Fitting a nanobody to a cohesin domain-containing protein

How does a binder cover a surface that is part grease and part charge? On this cohesin domain-containing protein from the Bacteroidota/Chlorobiota group, the strands of the site display Leu, Ile and Val side chains among acidic and basic ones. A nanobody must shield the nonpolar groups from water without stranding the charges beside them. All structures and binding effects here are model predictions, not experimental findings.

Target: MSQRKTYRYKNLSVAVQDNEDVTFTVDFISDVNTSYTLVDIPGNNDPEIDDEGSALLGKGSDLRSEKTIVVCDVDNLADQEDRITINFLVNGEVIVPFDKPKSEEPRPIIVLKIKFPEP

Starting nanobody: DVQLVESGGGLVQAGGSLRVSCAASGRGFDYHTFGWFRQAPGKEREFVAAISGNDGSTYYADSVKGRFTISRDSAKNTVYLQMNSLKPEDTAVYYCAADYKISSSGYGRPSEYDYWGQGTQVTVSS

The predicted pose of the binder on its target:
């Protein structure tokens, strides 16, 4: 098979109010040396996150028309780590608690597909 | 968001060649798997070819292997399908599709792709 495994989470749904700011967060529990996250939101302003941190995606009302797609590229995990443990959060709530052995794929690509419906 | 626009379809005689193009907009071109699918009247959409985002690996349906070549140009955000030795059974609407990082076991499934173009007609006459 190809050299890097992709983990896909395709049916994620997070209800948000129309006027609610929606913030996406990548929180590495494992130590990471290099990672990159692209967030493809409806429209043309796609936030990026170097390593870990948060990005404002916009108001809930602006995010309903199409899926938001997150691509997290874990390029270099610290040598001492045996597991790749990452929390992906929306507005402080964990939506995916990613936790996989490094031996399965040391440089994973993680894809989240998220809908933001009305509550 | 990703939008896909196909072009280059037309009428060609059997044995001829044709290149169709798929212009992609949006960010993350290099993270996308792009696929070409085709649909003849009364038939289901069938896989033709795919090109992987990160490593550039290419995949082909058995019916087109050796005759069709998929390629990409990241500077132009464009994917190509070069079709040689065309046969009447290649007649179809050709669709470009895209999704992020589809695994090798999934690239042939239309349900794995969220983004689709509107298609371009290729007609091969005998």

Numbering is sequential along each chain and follows no antibody scheme. Each mutant is made from, and compared with, the best design so far, called the current lead.

What do G28S and Y100W do together? In CDR1, Gly28 grazes target Leu38. In CDR3, Tyr100 rests on the target's Ile69, Val71 and Val111, and hydrogen-bonds to Asp40 and, through its backbone, Arg8.

Result: The mutant ranks worse and has no reliable pose. Tryptophan lacks the hydroxyl that probably serves target Asp40, but the serine could also be responsible.

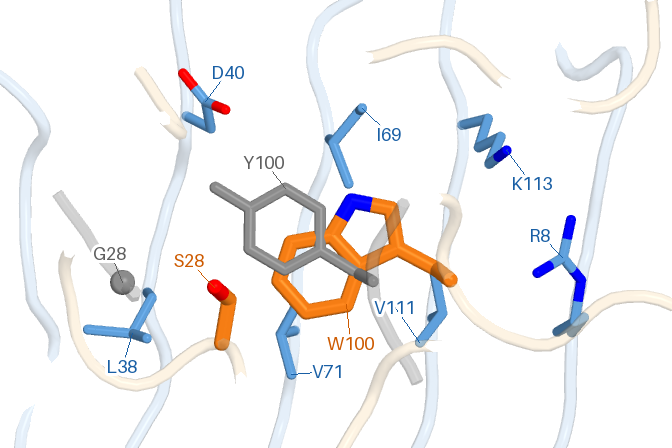
Y100W and G28S near target Leu38, Asp40 and Val71, with old side chains gray, new ones orange and target residues blue. Dashes in these pictures mark polar contacts in a single prediction; the description keeps to bonds found in a majority of the models.

What about D114E, which lengthens an acid by one carbon? Asp114 in CDR3 forms salt bridges with target Lys67 and Lys113.

Result: The calculation disfavors it and finds no trustworthy placement. Since the charge is unchanged, reach may matter in this background.

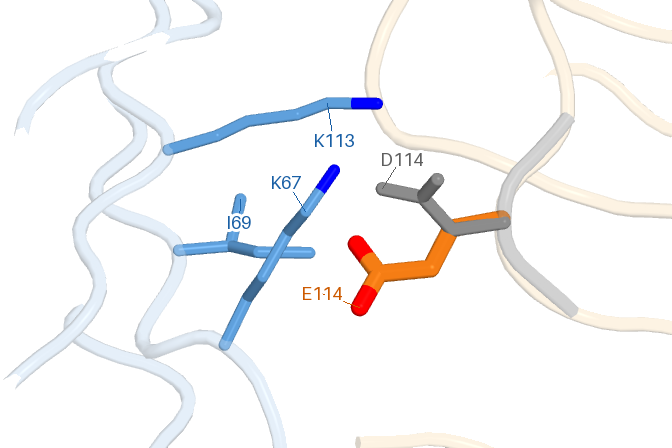
D114E, overlaid on the earlier pose, with target Lys67, Ile69 and Lys113.

How does the nanobody respond to Y31Q with D114G? Tyr31 in CDR1 lies against the target's Tyr36, Val71 and Asp73 and hydrogen-bonds to that aspartate, while Asp114 pairs with the target lysines.

Result: The pair is expected to reduce affinity, and its pose is uncertain. Losing either the ring or the charge could be the cause.

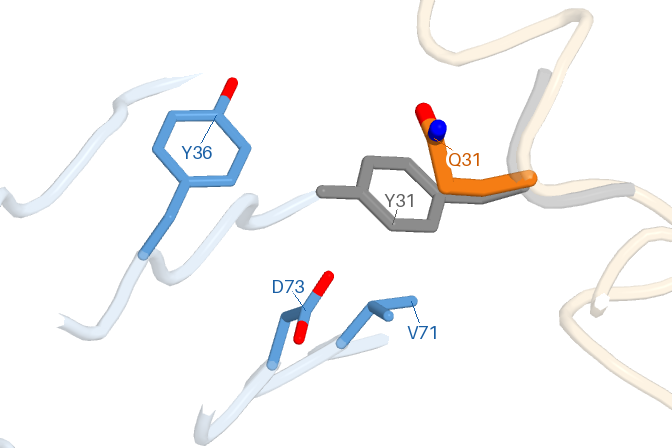
Y31Q, overlaid on the earlier pose, with target Tyr36, Val71 and Asp73.

What follows from R27Q, Y100K and D114E? Arg27 in CDR1 forms a salt bridge with target Glu48 and a hydrogen bond to the backbone of target Asp46. Tyr100 covers the nonpolar patch, and Asp114 meets the lysines.

Result: This mutant ranks worse, with no dependable pose. Giving up an ion pair and placing a charge over nonpolar surface may both cost something, but D114E alone is already disfavored here.

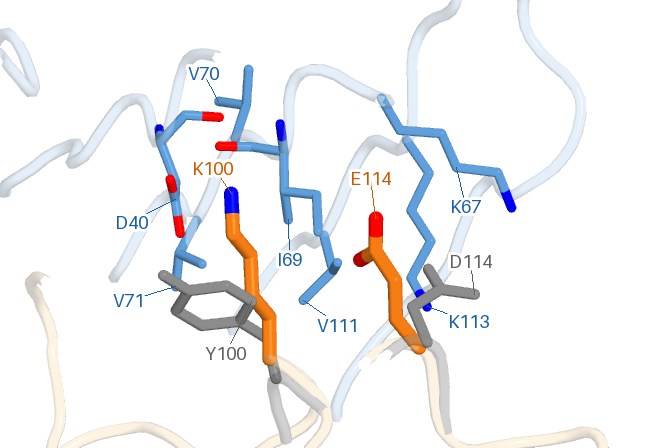
Y100K and D114E, overlaid on the earlier pose, with target Asp40, Lys67, Val71 and Lys113.

What happens with K101A and I102L, both in CDR3? Lys101 lies along the target's Thr6, Ile109 and Val111, and Ile102 just brushes target Arg8.

Result: The calculation strongly favors this mutant, which becomes the current lead. Ala101 keeps the Thr6 contact and gains a backbone hydrogen bond to target Arg8, which Leu102 still only brushes. Binder Glu112 leaves Arg8 and pairs with target Lys10. Removing a positive charge from nonpolar surroundings near an arginine plausibly helps, though the two mutations are not separated.

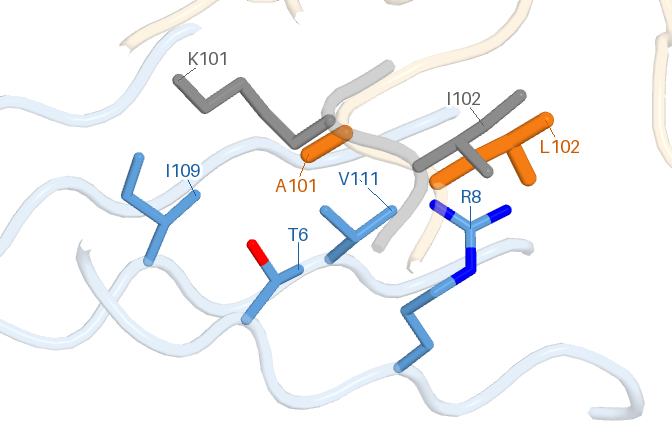
K101A and I102L with target Thr6, Arg8, Ile109 and Val111.

How do Y100W and D114T fare in this background? Tyr100 hydrogen-bonds to target Asp40 and covers the nonpolar patch; Asp114 bridges to target Lys67 and Lys113.

Result: They rank worse. Trp100 extends its packing to target Leu38 but loses the Asp40 hydrogen bond, and Thr114 makes no salt bridges. Extra packing apparently cannot repay the polar losses.

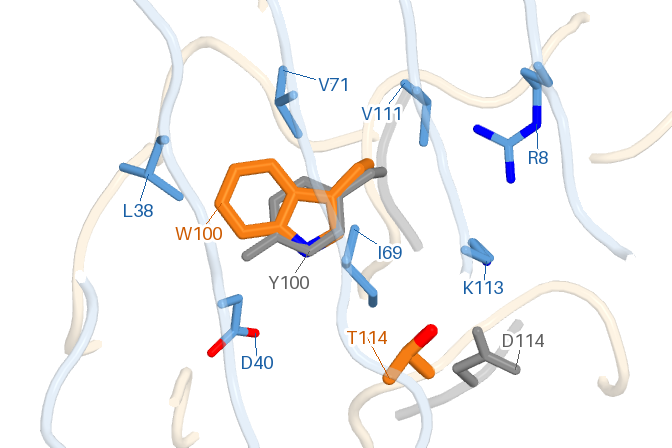
Y100W and D114T with target Leu38, Asp40, Ile69 and Lys113.

What comes of D55G, L102I and E112Q? Asp55 in CDR2 hydrogen-bonds to target Gln3, Leu102 grazes target Arg8, and Glu112 in CDR3 pairs with target Lys10.

Result: The combination is expected to reduce affinity. Gly55 has no lasting contact, Ile102 stays marginal, and Gln112 trades the salt bridge for a hydrogen bond to target Arg8. Ala101 also loses its backbone bond to Arg8. Any of these polar changes may contribute.

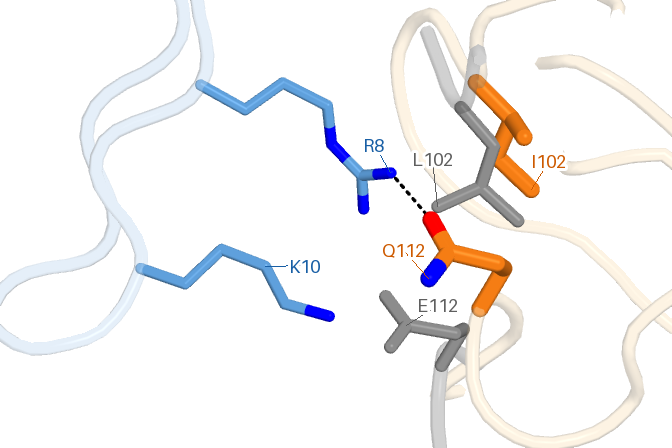
E112Q and L102I with target Arg8 and Lys10.

What does D114E do on its own in the current lead? Asp114 still pairs with target Lys67 and Lys113.

Result: The ranking is essentially unchanged, and Asp114 stays. Glu114 keeps the salt bridges and adds packing on those lysines and target Ile69. The same mutation is disfavored in the starting design, so tolerance of the longer acid seems to depend on the rest of the loop.

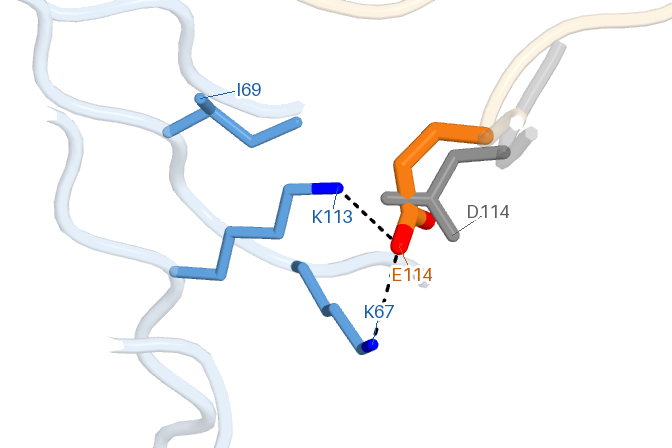
D114E with target Lys67, Ile69 and Lys113.

And A101M? The small Ala101 touches target Thr6 and hydrogen-bonds through its backbone to target Arg8.

Result: It is expected to enhance affinity and gives the new current lead. Met101 keeps those contacts and reaches target Ile109 and Val111. Methionine likely supplies the flexible length of the original lysine without its charge.

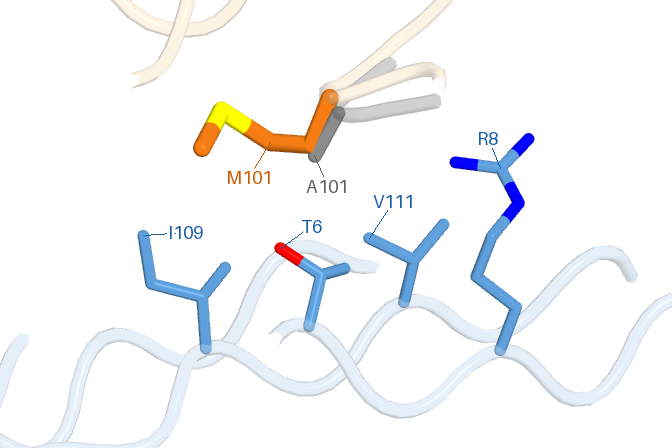
A101M with target Thr6, Arg8, Ile109 and Val111.

What is the effect of Y31L, N54R and D55R? Tyr31 sits on the target's Tyr36, Val71 and Asp73. In CDR2, Asn54 and Asp55 both touch target Gln3, and Asn54 hydrogen-bonds to the backbone of target Arg4.

Result: The mutant ranks far worse and cannot be placed with confidence. Leucine cannot hydrogen-bond to target Asp73, and the new arginines may be repelled by target Arg4; their shares are unknown.

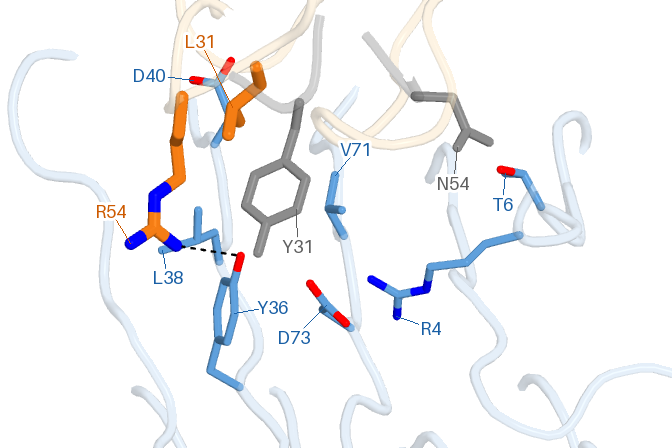
Y31L and N54R with target Arg4, Tyr36, Val71 and Asp73.

Where do H32L, N54L and S57H take the design? His32 in CDR1 has no lasting target contact, Asn54 engages target Gln3 and Arg4, and Ser57 in CDR2 skims Gln3.

Result: The calculation favors them, and all three join the current lead. Leu54 packs on target Ile109 and His57 on target Gln3, while Leu32 stays off the target and Met101 loses touch with target Val111. The new packing may outweigh the lost hydrogen bond, but no single mutation can be credited.

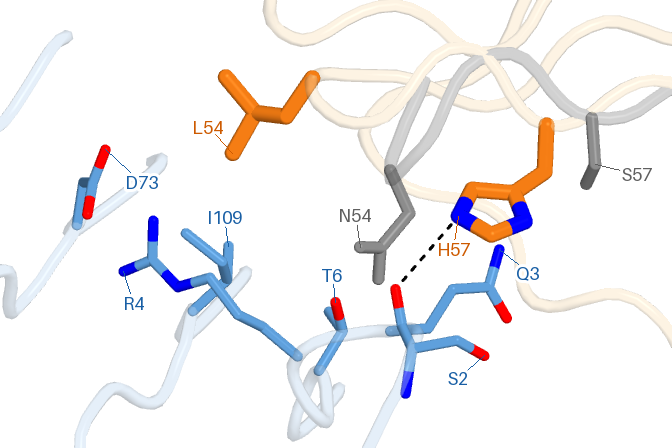
N54L and S57H with target Gln3, Arg4 and Ile109.

What about Y100F, E112Y and Y115N, all in CDR3? Tyr100 hydrogen-bonds to target Asp40, Glu112 pairs with target Lys10, and Tyr115 lightly touches target Asp40 and Ile69.

Result: This set ranks worse. Phe100 packs on the target's Leu38, Ile69 and Val71 but has no hydroxyl for Asp40, and neither Tyr112 nor Asn115 holds a contact. The lost hydrogen bond and salt bridge are both plausible causes.

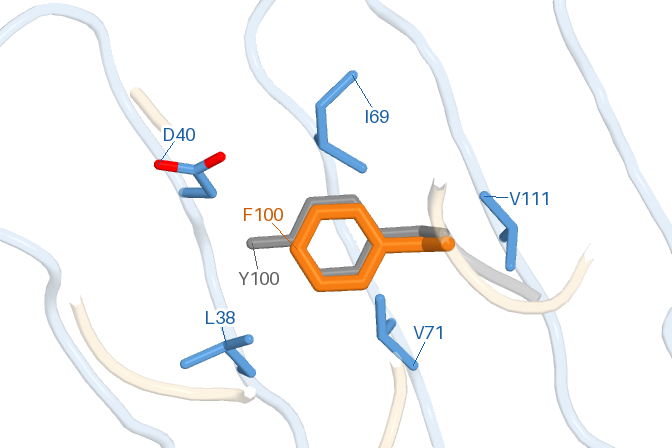
Y100F with target Leu38, Asp40, Ile69 and Val71.

How does M101F compare? Met101 packs on target Thr6 and Ile109, with its backbone bonded to target Arg8.

Result: Phenylalanine is expected to reduce affinity sharply. It keeps those contacts and adds target Val71, while binder Tyr31 loses its packing on target Asp73. The contacts hardly explain so large a drop; perhaps the rigid ring crowds a space that a small or flexible side chain fits.

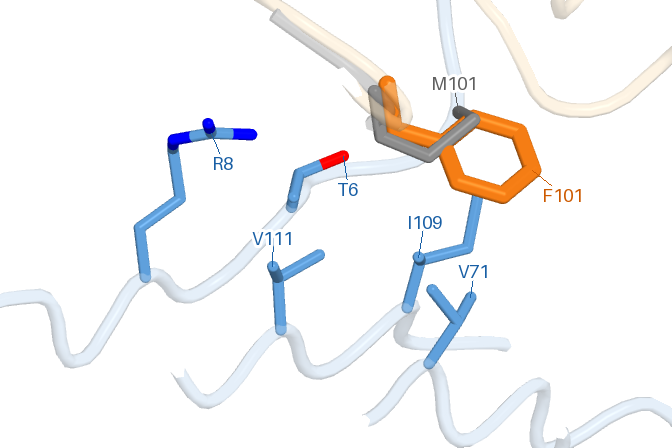
M101F with target Thr6, Arg8, Val71 and Ile109.

What do S52T, Y59S and L102Y bring? Ser52 and Tyr59 in CDR2 make only glancing contact with target Gln3, as Leu102 does with target Arg8.

Result: The calculation strongly disfavors them. Thr52 remains marginal and Ser59 loses contact. Tyr102 now packs on target Thr6 and Ile109, while Met101 loses both, along with its backbone bond to Arg8. The tyrosine appears to displace its neighbor, though it is not tested alone.

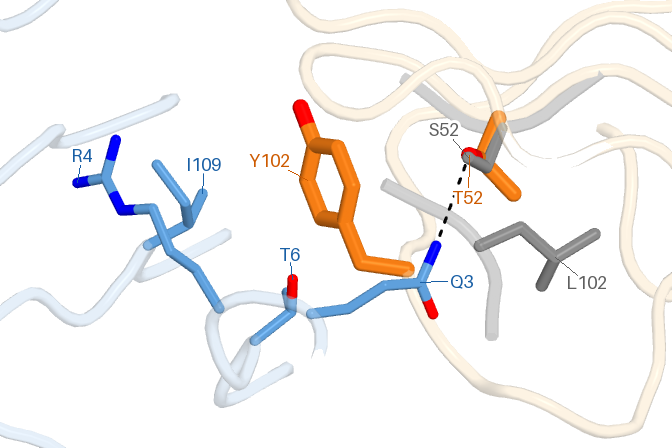
L102Y and S52T, with the old binder overlaid on the new pose, near target Gln3, Thr6 and Ile109.

What happens with S52Q, L54Y and Y59F in CDR2? Leu54 rests on target Ile109, and Ser52 and Tyr59 skim target Gln3.

Result: The mutant ranks worse. Tyr54 packs on target Arg4 instead of Ile109, and Gln52 and Phe59 have no lasting contact. Giving up the nonpolar pairing with Ile109 is one likely cost.

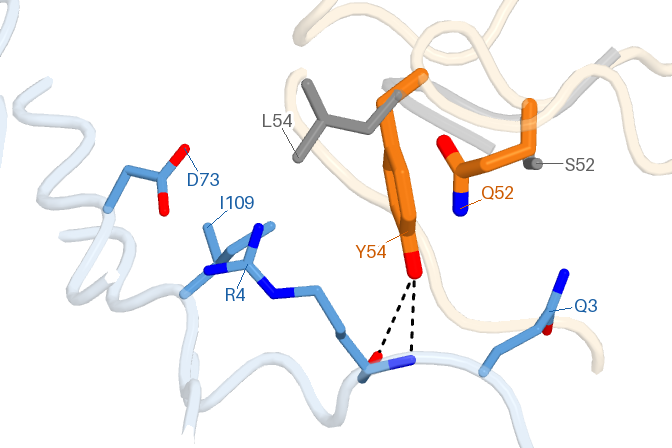
L54Y and S52Q with target Gln3, Arg4 and Ile109.

How do G28N, L102K and Y115F fare? Gly28 grazes target Leu38, Leu102 grazes target Arg8, and Tyr115 lightly touches target Asp40 and Ile69.

Result: They are disfavored by the calculation. Asn28 hydrogen-bonds to target Asp40 and Asp46 and packs on target Leu38, which binder Arg27 leaves, and Phe115 packs on target Ile69. Lys102, however, brings a positive charge close to target Arg8, and that repulsion may outweigh the gains.

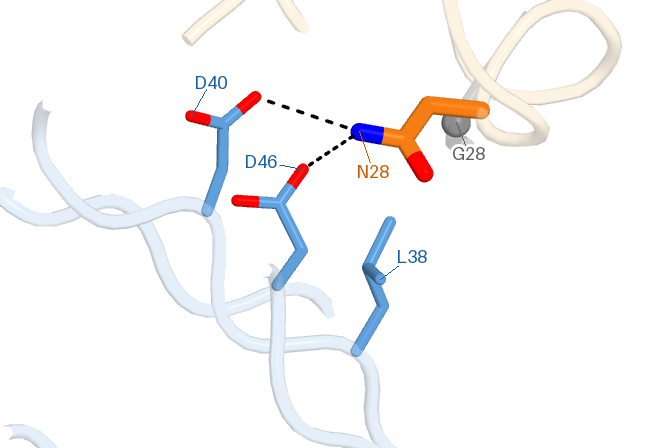
G28N with target Leu38, Asp40 and Asp46.

The best design overall carries H32L, N54L, S57H, K101M and I102L. It ranks far better than the starting nanobody, and its interface is predicted with confidence.

Final nanobody: DVQLVESGGGLVQAGGSLRVSCAASGRGFDYLTFGWFRQAPGKEREFVAAISGLDGHTYYADSVKGRFTISRDSAKNTVYLQMNSLKPEDTAVYYCAADYMLSSSGYGRPSEYDYWGQGTQVTVSS

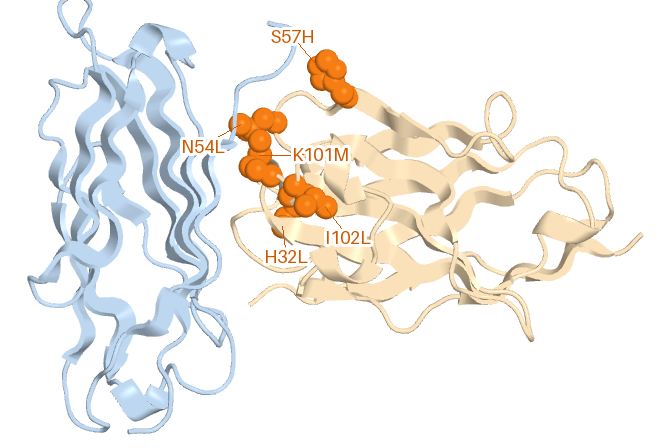
The final complex, with the target pale blue, the binder pale orange and side chains that differ from the start as orange spheres.

So what does this target want? The predictions favor an interface centered on CDR3. Binder Tyr100 covers target Ile69 and Val71 while hydrogen-bonding to Asp40. Position 101 suits a flexible, uncharged side chain such as methionine, lying on target Thr6 and Ile109 with its backbone bonded to Arg8. Acids answer the target's bases: binder Asp99, never varied, meets Arg8 and Lys113, Glu112 meets Lys10, and Asp114 meets Lys67 and Lys113.

Around this center, the favored design keeps binder Tyr31 on target Tyr36, Val71 and Asp73, and binder Arg27 against target Glu48. It adds Leu54 on target Ile109 and His57 on target Gln3. Much of this support comes from mutants with several mutations, so individual contributions remain uncertain.

The predictions disfavor phenylalanine at binder position 101 and, less directly, a bulky ring at 102, positive charge near target Arg8, and the loss of the contacting tyrosines or acids. More contacts alone do not ensure a better ranking.